# Shaping a minibinder interface with LppE

The target was the mycobacterial lipoprotein LppE: MEARTIKVLINGSDTGHHLVDCTQVRWLWTLKTLKDDPGITAQLETGGDVVAKLVQINNLGGFTGTFGQDVTGAAQASLRNGTFTIVGTAVGWYDDKPGERSSARFEIITAC

The starting binder was a 76-residue miniprotein: NKEFSVNQQLKLLKEFSKLSDPLFSFFMKNFPKNPNDLENFFKEAEKFAKDDKEKLEEVKKIYKKIVEEQKKEEEQ

A model of the two together, with the target as the first chain:
Amino acid sequence: MEARTIKVLINGSDTGHHLVDCTQVRWLWTLKTLKDDPGITAQLETGGDVVAKLVQINNLGGFTGTFGQDVTGAAQASLRNGTFTIVGTAVGWYDDKPGERSSARFEIITAC
Amino acid sequence: NKEFSVNQQLKLLKEFSKLSDPLFSFFMKNFPKNPNDLENFFKEAEKFAKDDKEKLEEVKKIYKKIVEEQKKEEEQ
Repeated sequence: MEARTIKVLINGSDTGHHLVDCTQVRWLWTLKTLKDDPGITAQLETGGDVVAKLVQINNLGGFTGTFGQDVTGAAQASLRNGTFTIVGTAVGWYDDKPGERSSARFEIITAC
Repeated sequence: NKEFSVNQQLKLLKEFSKLSDPLFSFFMKNFPKNPNDLENFFKEAEKFAKDDKEKLEEVKKIYKKIVEEQKKEEEQ
């Protein structure tokens, strides 16, 4: 049986091989890498248009940060042919400058 | 067992984003997922702030605000 995977790009760079756990409670989807660190958690709503609510990035591409709808960062999401795509900007910091607020571009793609 | 809802997490993030940069990085690195994690999270945040009175006040203000928000939700 093929492992379910998630592709995560940080600033255009592939962060390697990730296994994904996808769960759904009503209209809320939670997409998590099996490892918490390094890893990501993304939450989306699918009740109408697909809307990214929260993306947490832990130590990927040297970056740790968060997108939160209407709070910090920006993101757009889609669900097409069973594949989720989330693209946006998260706010956080890089390993070589901890405590200095910065941003990173992210792309998250998974068919669960 | 009961995680914060997405809306509760966004409220936490909103408050955390107002913090000075050293506190912001600490809070985001250790972002609590469950209400049961809050007490320990804030104990660690107070240790991080140590003798910095302004940082300690920021930590205590946010903890008090989060506890009050949880109490309101229980009453409704």

The site spanned several strands and neighbouring loops. On binder helix 1, V6, Q9, L10 and L13 lay across a target surface that included Q43, L54, T66, G68 and V71. Helix 2 met target W93 and the loop bearing R101, which formed a salt bridge with binder D21.

All structures and effects described here were computed, and none was confirmed by experiment. Each variant was made from, and compared with, the best design so far, called the reference.

## The W93–R101 loop

S17Q/S25F was predicted to render the binder more potent than the starting design. Binder S25 had touched target W93 and hydrogen-bonded to the G99 backbone, whereas the phenyl ring spread across W93, G99, E100 and R101. Binder residue 17 exchanged a backbone hydrogen bond to target R101 for packing against T72. Broader coverage of the loop plausibly helped, although the mutations were not separated. Both entered the reference.

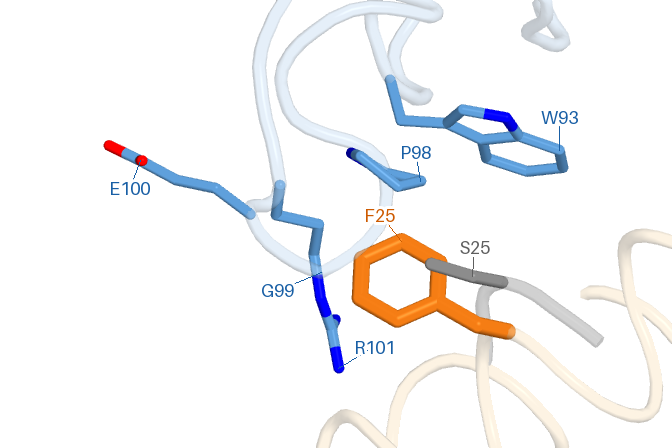
S25F beside target W93 and P98–R101, with the old side chain gray, the new one orange and target residues blue. These views use one predicted model apiece and draw its polar contacts as dashes; the description keeps to bonds found in a majority of the models.

## The strand surface and R101

Predicted binding by the L10Q/M28A variant trailed far behind that of the reference. Binder L10 had rested on target L54 and G68, and binder M28 on target W93; the variant could not be placed reliably. A polar amide may suit the first patch poorly, while alanine offers little surface to an indole ring.

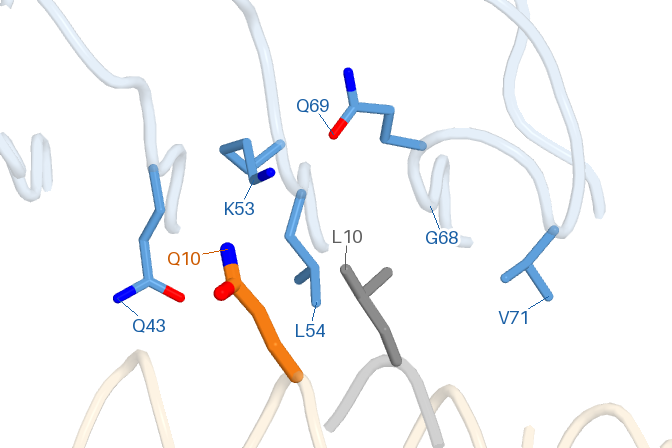
L10Q, laid onto the reference pose, near target L54, G68 and V71.

After Q9F/D21Y, the binder was expected to hold the target more loosely than the reference did. Binder F9 still touched target L54, but Y21 replaced the salt bridge to target R101 with a hydrogen bond and packing. Losing the charge pair may have contributed, as may lost helix 1 contacts with target L54 and T66.

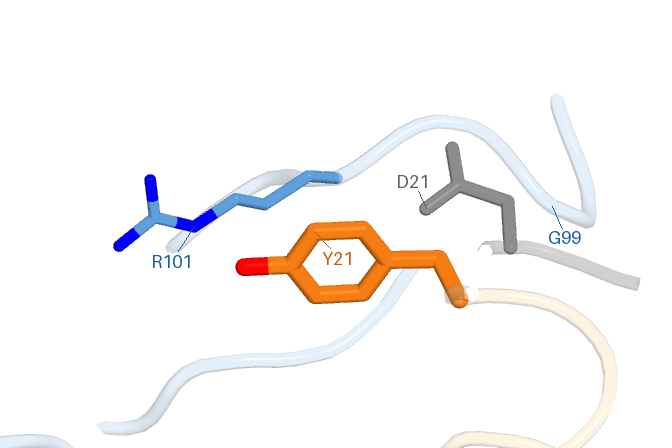
D21Y beside target G99 and R101.

Against the reference, F24V/F31L was predicted to yield a poorer binder. Binder F24 had lain against target R101, which the shorter valine scarcely reached. Binder L31 settled against target L54 and Q56, where phenylalanine had only grazed the surface. That gain apparently could not offset losses elsewhere, including the aromatic contact with arginine.

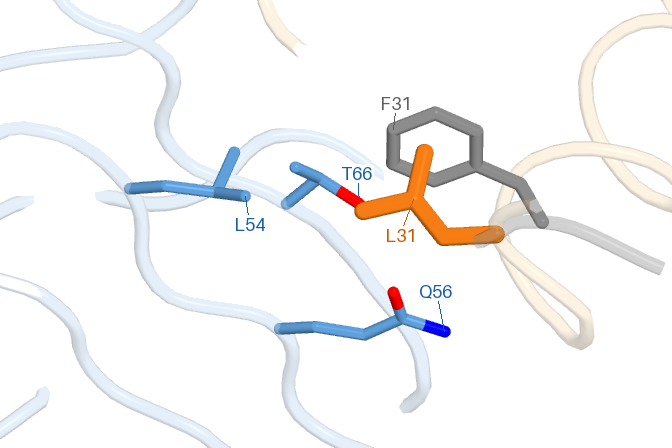
F31L near target L54, Q56 and T66.

L10M/D21P rendered the binder far less potent in the prediction, with no dependable binding geometry. Methionine kept position 10 nonpolar but lacked the branched shape that had met target L54 and G68. Proline removed the charge facing target R101 and could have altered the start of helix 2. Either might have been responsible.

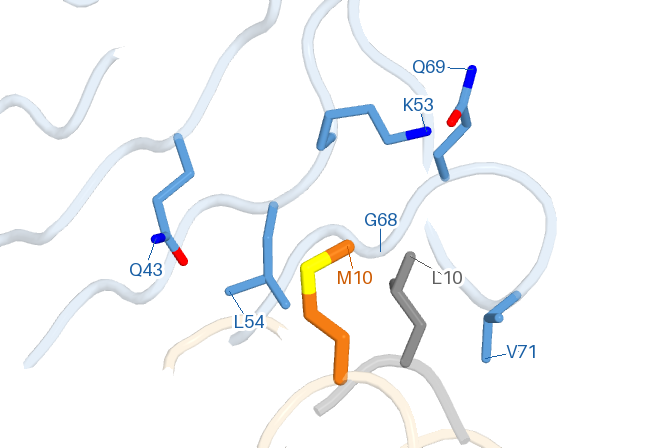
L10M, superimposed on the reference pose, near target L54, G68 and V71.

## Helix 2 against W93

Computed binding by the L19I/F25S variant fell below that of the reference. Binder I19 preserved the backbone hydrogen bond to target R101. Serine at position 25 kept contact with target W93 but gave up the ring's packing on G99, E100 and R101, supporting the inference that a large side chain was useful there.

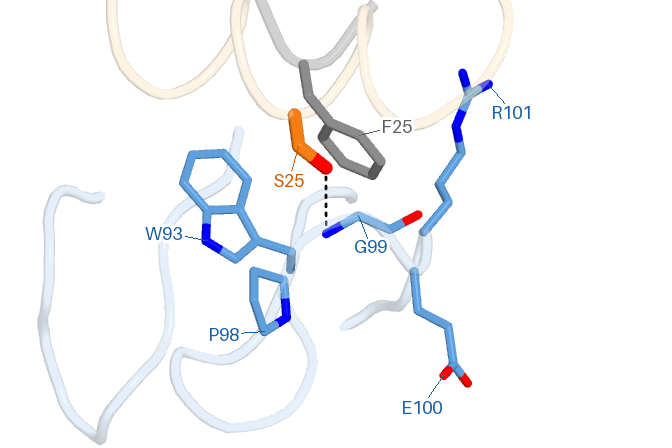
F25S beside target W93 and P98–R101.

After D21Q/M28L, the modelled binder held on about as tightly as the reference, which was retained. Leucine took over methionine's packing on target W93. Binder Q21 lost the salt bridge to target R101 but hydrogen-bonded to the G99 backbone, suggesting that other contacts could compensate for the charge pair.

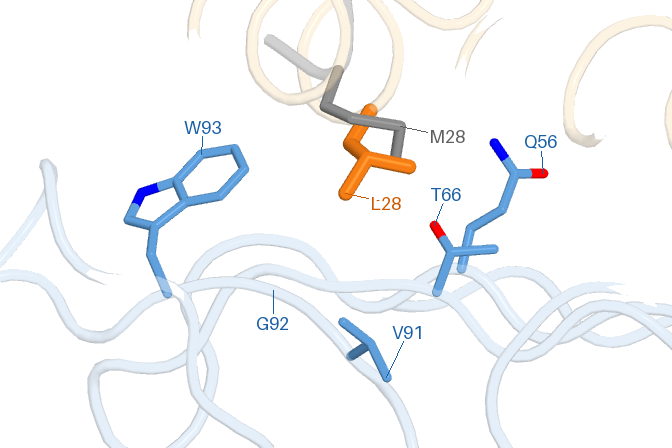
M28L near target T66, V91, G92 and W93.

## Helix 1 across the strands

Q9E/L10G was predicted to leave a much poorer binder than the reference. Both original side chains had touched target L54, and no convincing complex emerged without them. Glycine removes packing surface and tends to destabilize helices, while glutamate would bring a charge beside the target leucine.

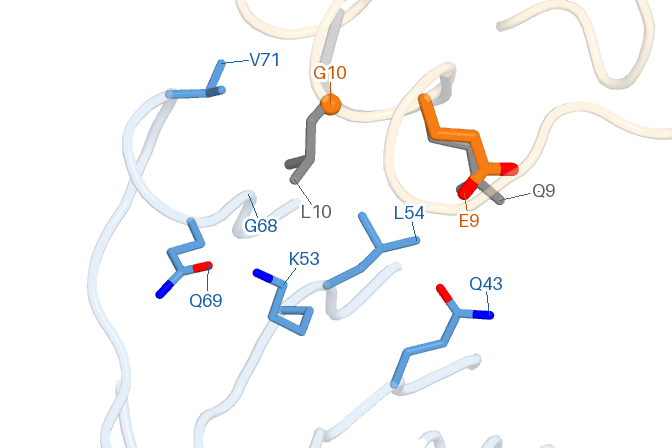
Q9E and L10G near target Q43, K53, L54 and G68.

L13Q/D21Y was computed to make the binder far less potent, leaving its placement uncertain. Binder L13 had covered target T66, V71 and T72, all of which offer methyl groups. Because the earlier D21Y variant had kept a defined pose without the salt bridge, the polar replacement of L13 was the likelier cause.

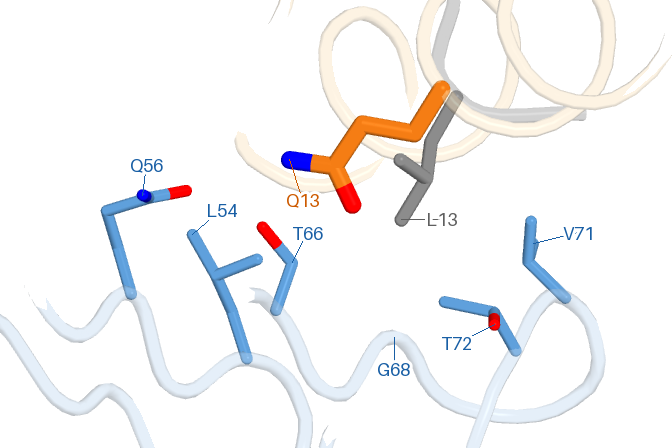
L13Q near target T66, V71 and T72.

Modelled binding by the L10Y/P32T variant lagged far behind the reference, and no reliable arrangement was found. Tyrosine may have been too bulky where leucine approached target L54 and G68. However, binder P32 had packed against target Q56, so the loop mutation could also have mattered.

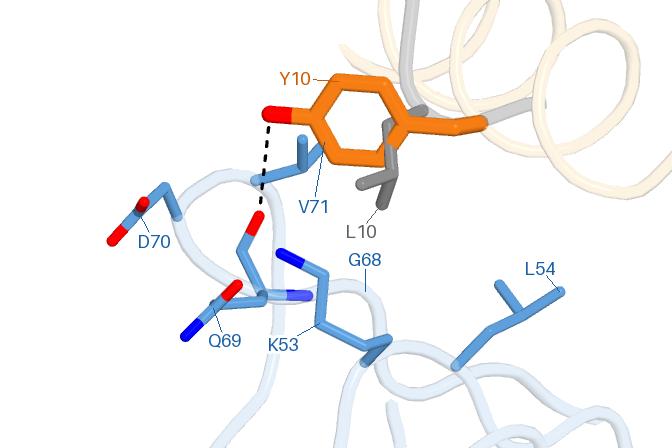
L10Y near target L54 and G68–V71.

## Polar contacts around W93 and R101

After L19M/M28Q, the predicted grip was looser than that of the reference. Binder Q28 stayed against target W93 and added hydrogen bonds to T66 and the V91 backbone, while binder residue 19 lost its backbone bond to target R101. New hydrogen bonds must repay the cost of shedding water, and these may have brought little net gain.

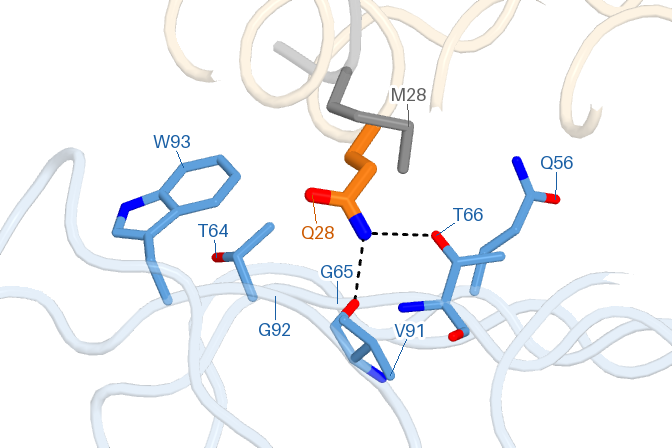
M28Q near target T66, V91 and W93.

Against the reference, L10E/D21N was expected to give a far poorer binder, and its pose was unresolved. Glutamate would put a carboxylate where leucine had met target L54 and G68, and asparagine removed the charge paired with target R101. Since a neutral amide at binder position 21 had been tolerated alongside M28L, suspicion fell mainly on L10E.

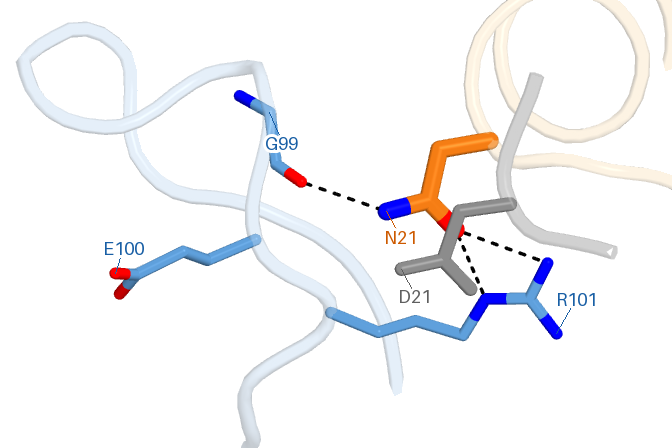
D21N beside target G99, E100 and R101.

## The loop contacts and the helices behind them

K14E/F25Y was predicted to make the binder more potent than the reference. Binder residue 14 touched target V71 with either charge. Binder Y25 kept target W93 but packed on P98 in place of G99–R101. Binder Q17 gained hydrogen bonds to target T72 and R101, and binder D21 gained one to the R101 backbone, although binder L13 lost some packing. The richer polar network may explain the gain. Both mutations were carried forward.

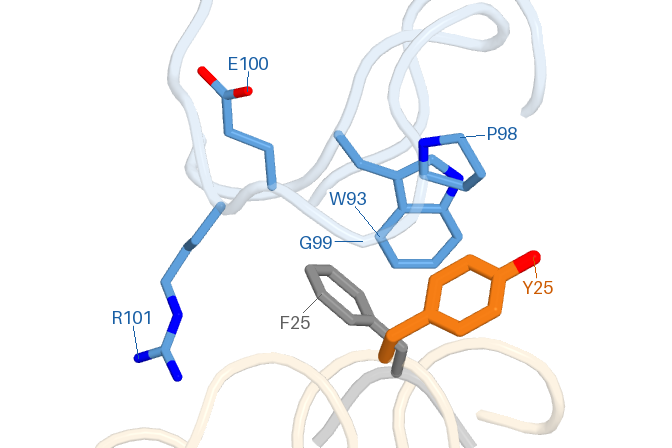
F25Y beside target W93 and P98–R101.

Computed binding by the E14K/A49F variant fell far short of the new reference. The restored lysine still touched target V71, and binder position 49, in helix 3, had no lasting target contact before or after. Binder V6 and L10 lost their packing on target L54, and binder D21 its bond to the R101 backbone. The bulky phenylalanine may have disturbed the fold, but its effect could not be separated from the charge reversal.

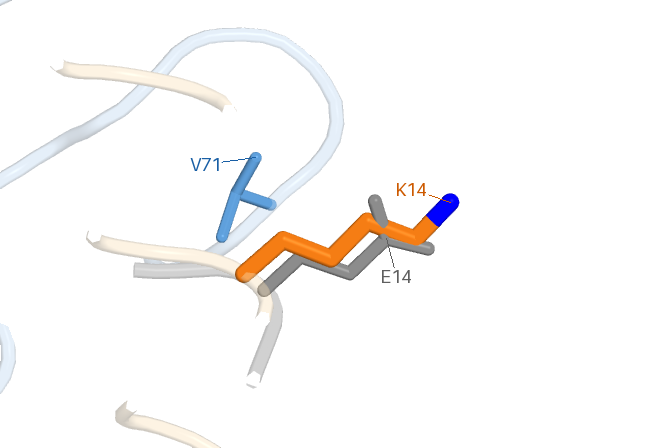
E14K beside target V71.

After E57K/Y63S, the binder was predicted to hold on more tightly than the reference. Both positions lay in helix 4, and neither engaged the target consistently in either form. Binder L13 regained target V71 and T72, while some packing on target L54 and R101 disappeared. These shifts did not clearly explain the improvement. The variant became the reference.

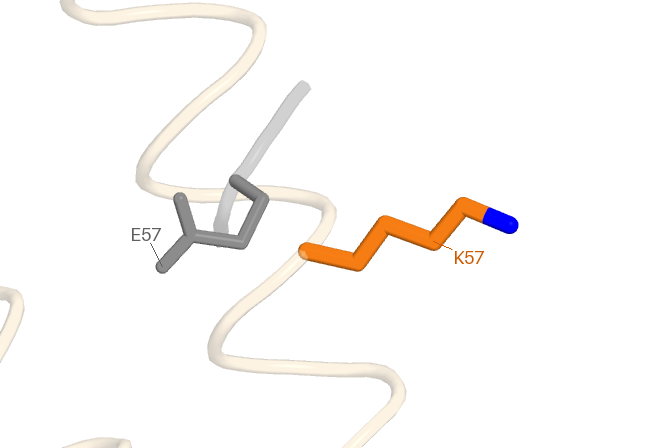
E57K, with the old binder laid onto the new pose and no target residue close enough to draw.

Against that reference, E15L/Y25F was predicted to leave a much poorer binder. Binder position 15 made no persistent target contact as either residue. The ring at position 25 returned from target P98 to G99–R101, and binder Q17, L19 and D21 lost backbone-mediated hydrogen bonds with target R101. This suggested that tyrosine supported that network, although E15L may have shared responsibility.

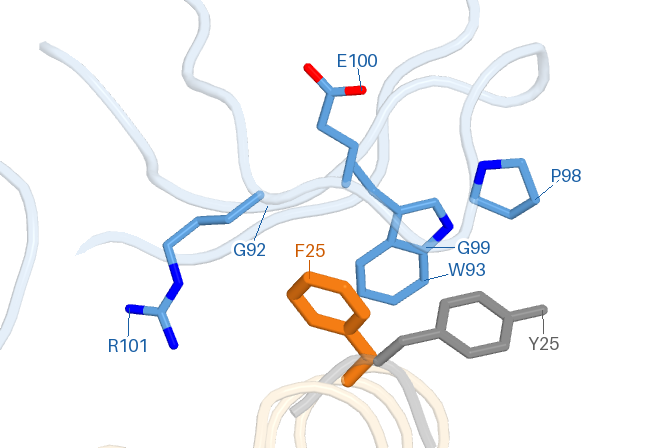
Y25F beside target G92, W93 and P98–R101.

## The assembled interface

The best design carried K14E/S17Q/S25Y/E57K/Y63S and was predicted to bind far better than the start, with a confidently modelled interface.

Its sequence was: NKEFSVNQQLKLLEEFQKLSDPLFYFFMKNFPKNPNDLENFFKEAEKFAKDDKEKLKEVKKISKKIVEEQKKEEEQ

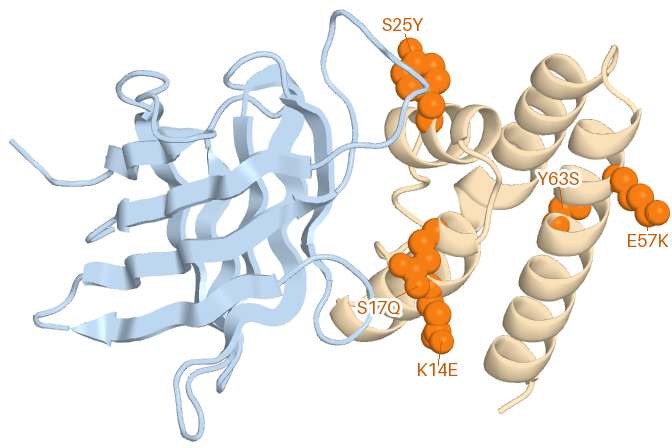
The final complex, with the target pale blue, the binder pale orange and side chains that differ from the start as orange spheres.

On helix 1, the predictions favored leucine at binder positions 10 and 13, facing target G68 and the T66/V71/T72 patch, with binder V6 and Q9 extending the contact across the strands. Every variant replacing either leucine lost a reliable pose, whether the substitute was polar, charged, tiny, aromatic or methionine, although each carried a second mutation. Binder E14 and Q17 accompanied gains and lay against target V71.

Along helix 2, the predictions favored an aromatic residue at binder position 25, preferably tyrosine, against target W93 and P98, with methionine or leucine at binder position 28. Target R101 was best surrounded by the binder's F24 ring, the backbones of residues 17 and 19, and D21, for which glutamine was a possible substitute. Variants that shrank either aromatic residue or put bulk at binder position 49 fared worse, making those mutations ones to avoid.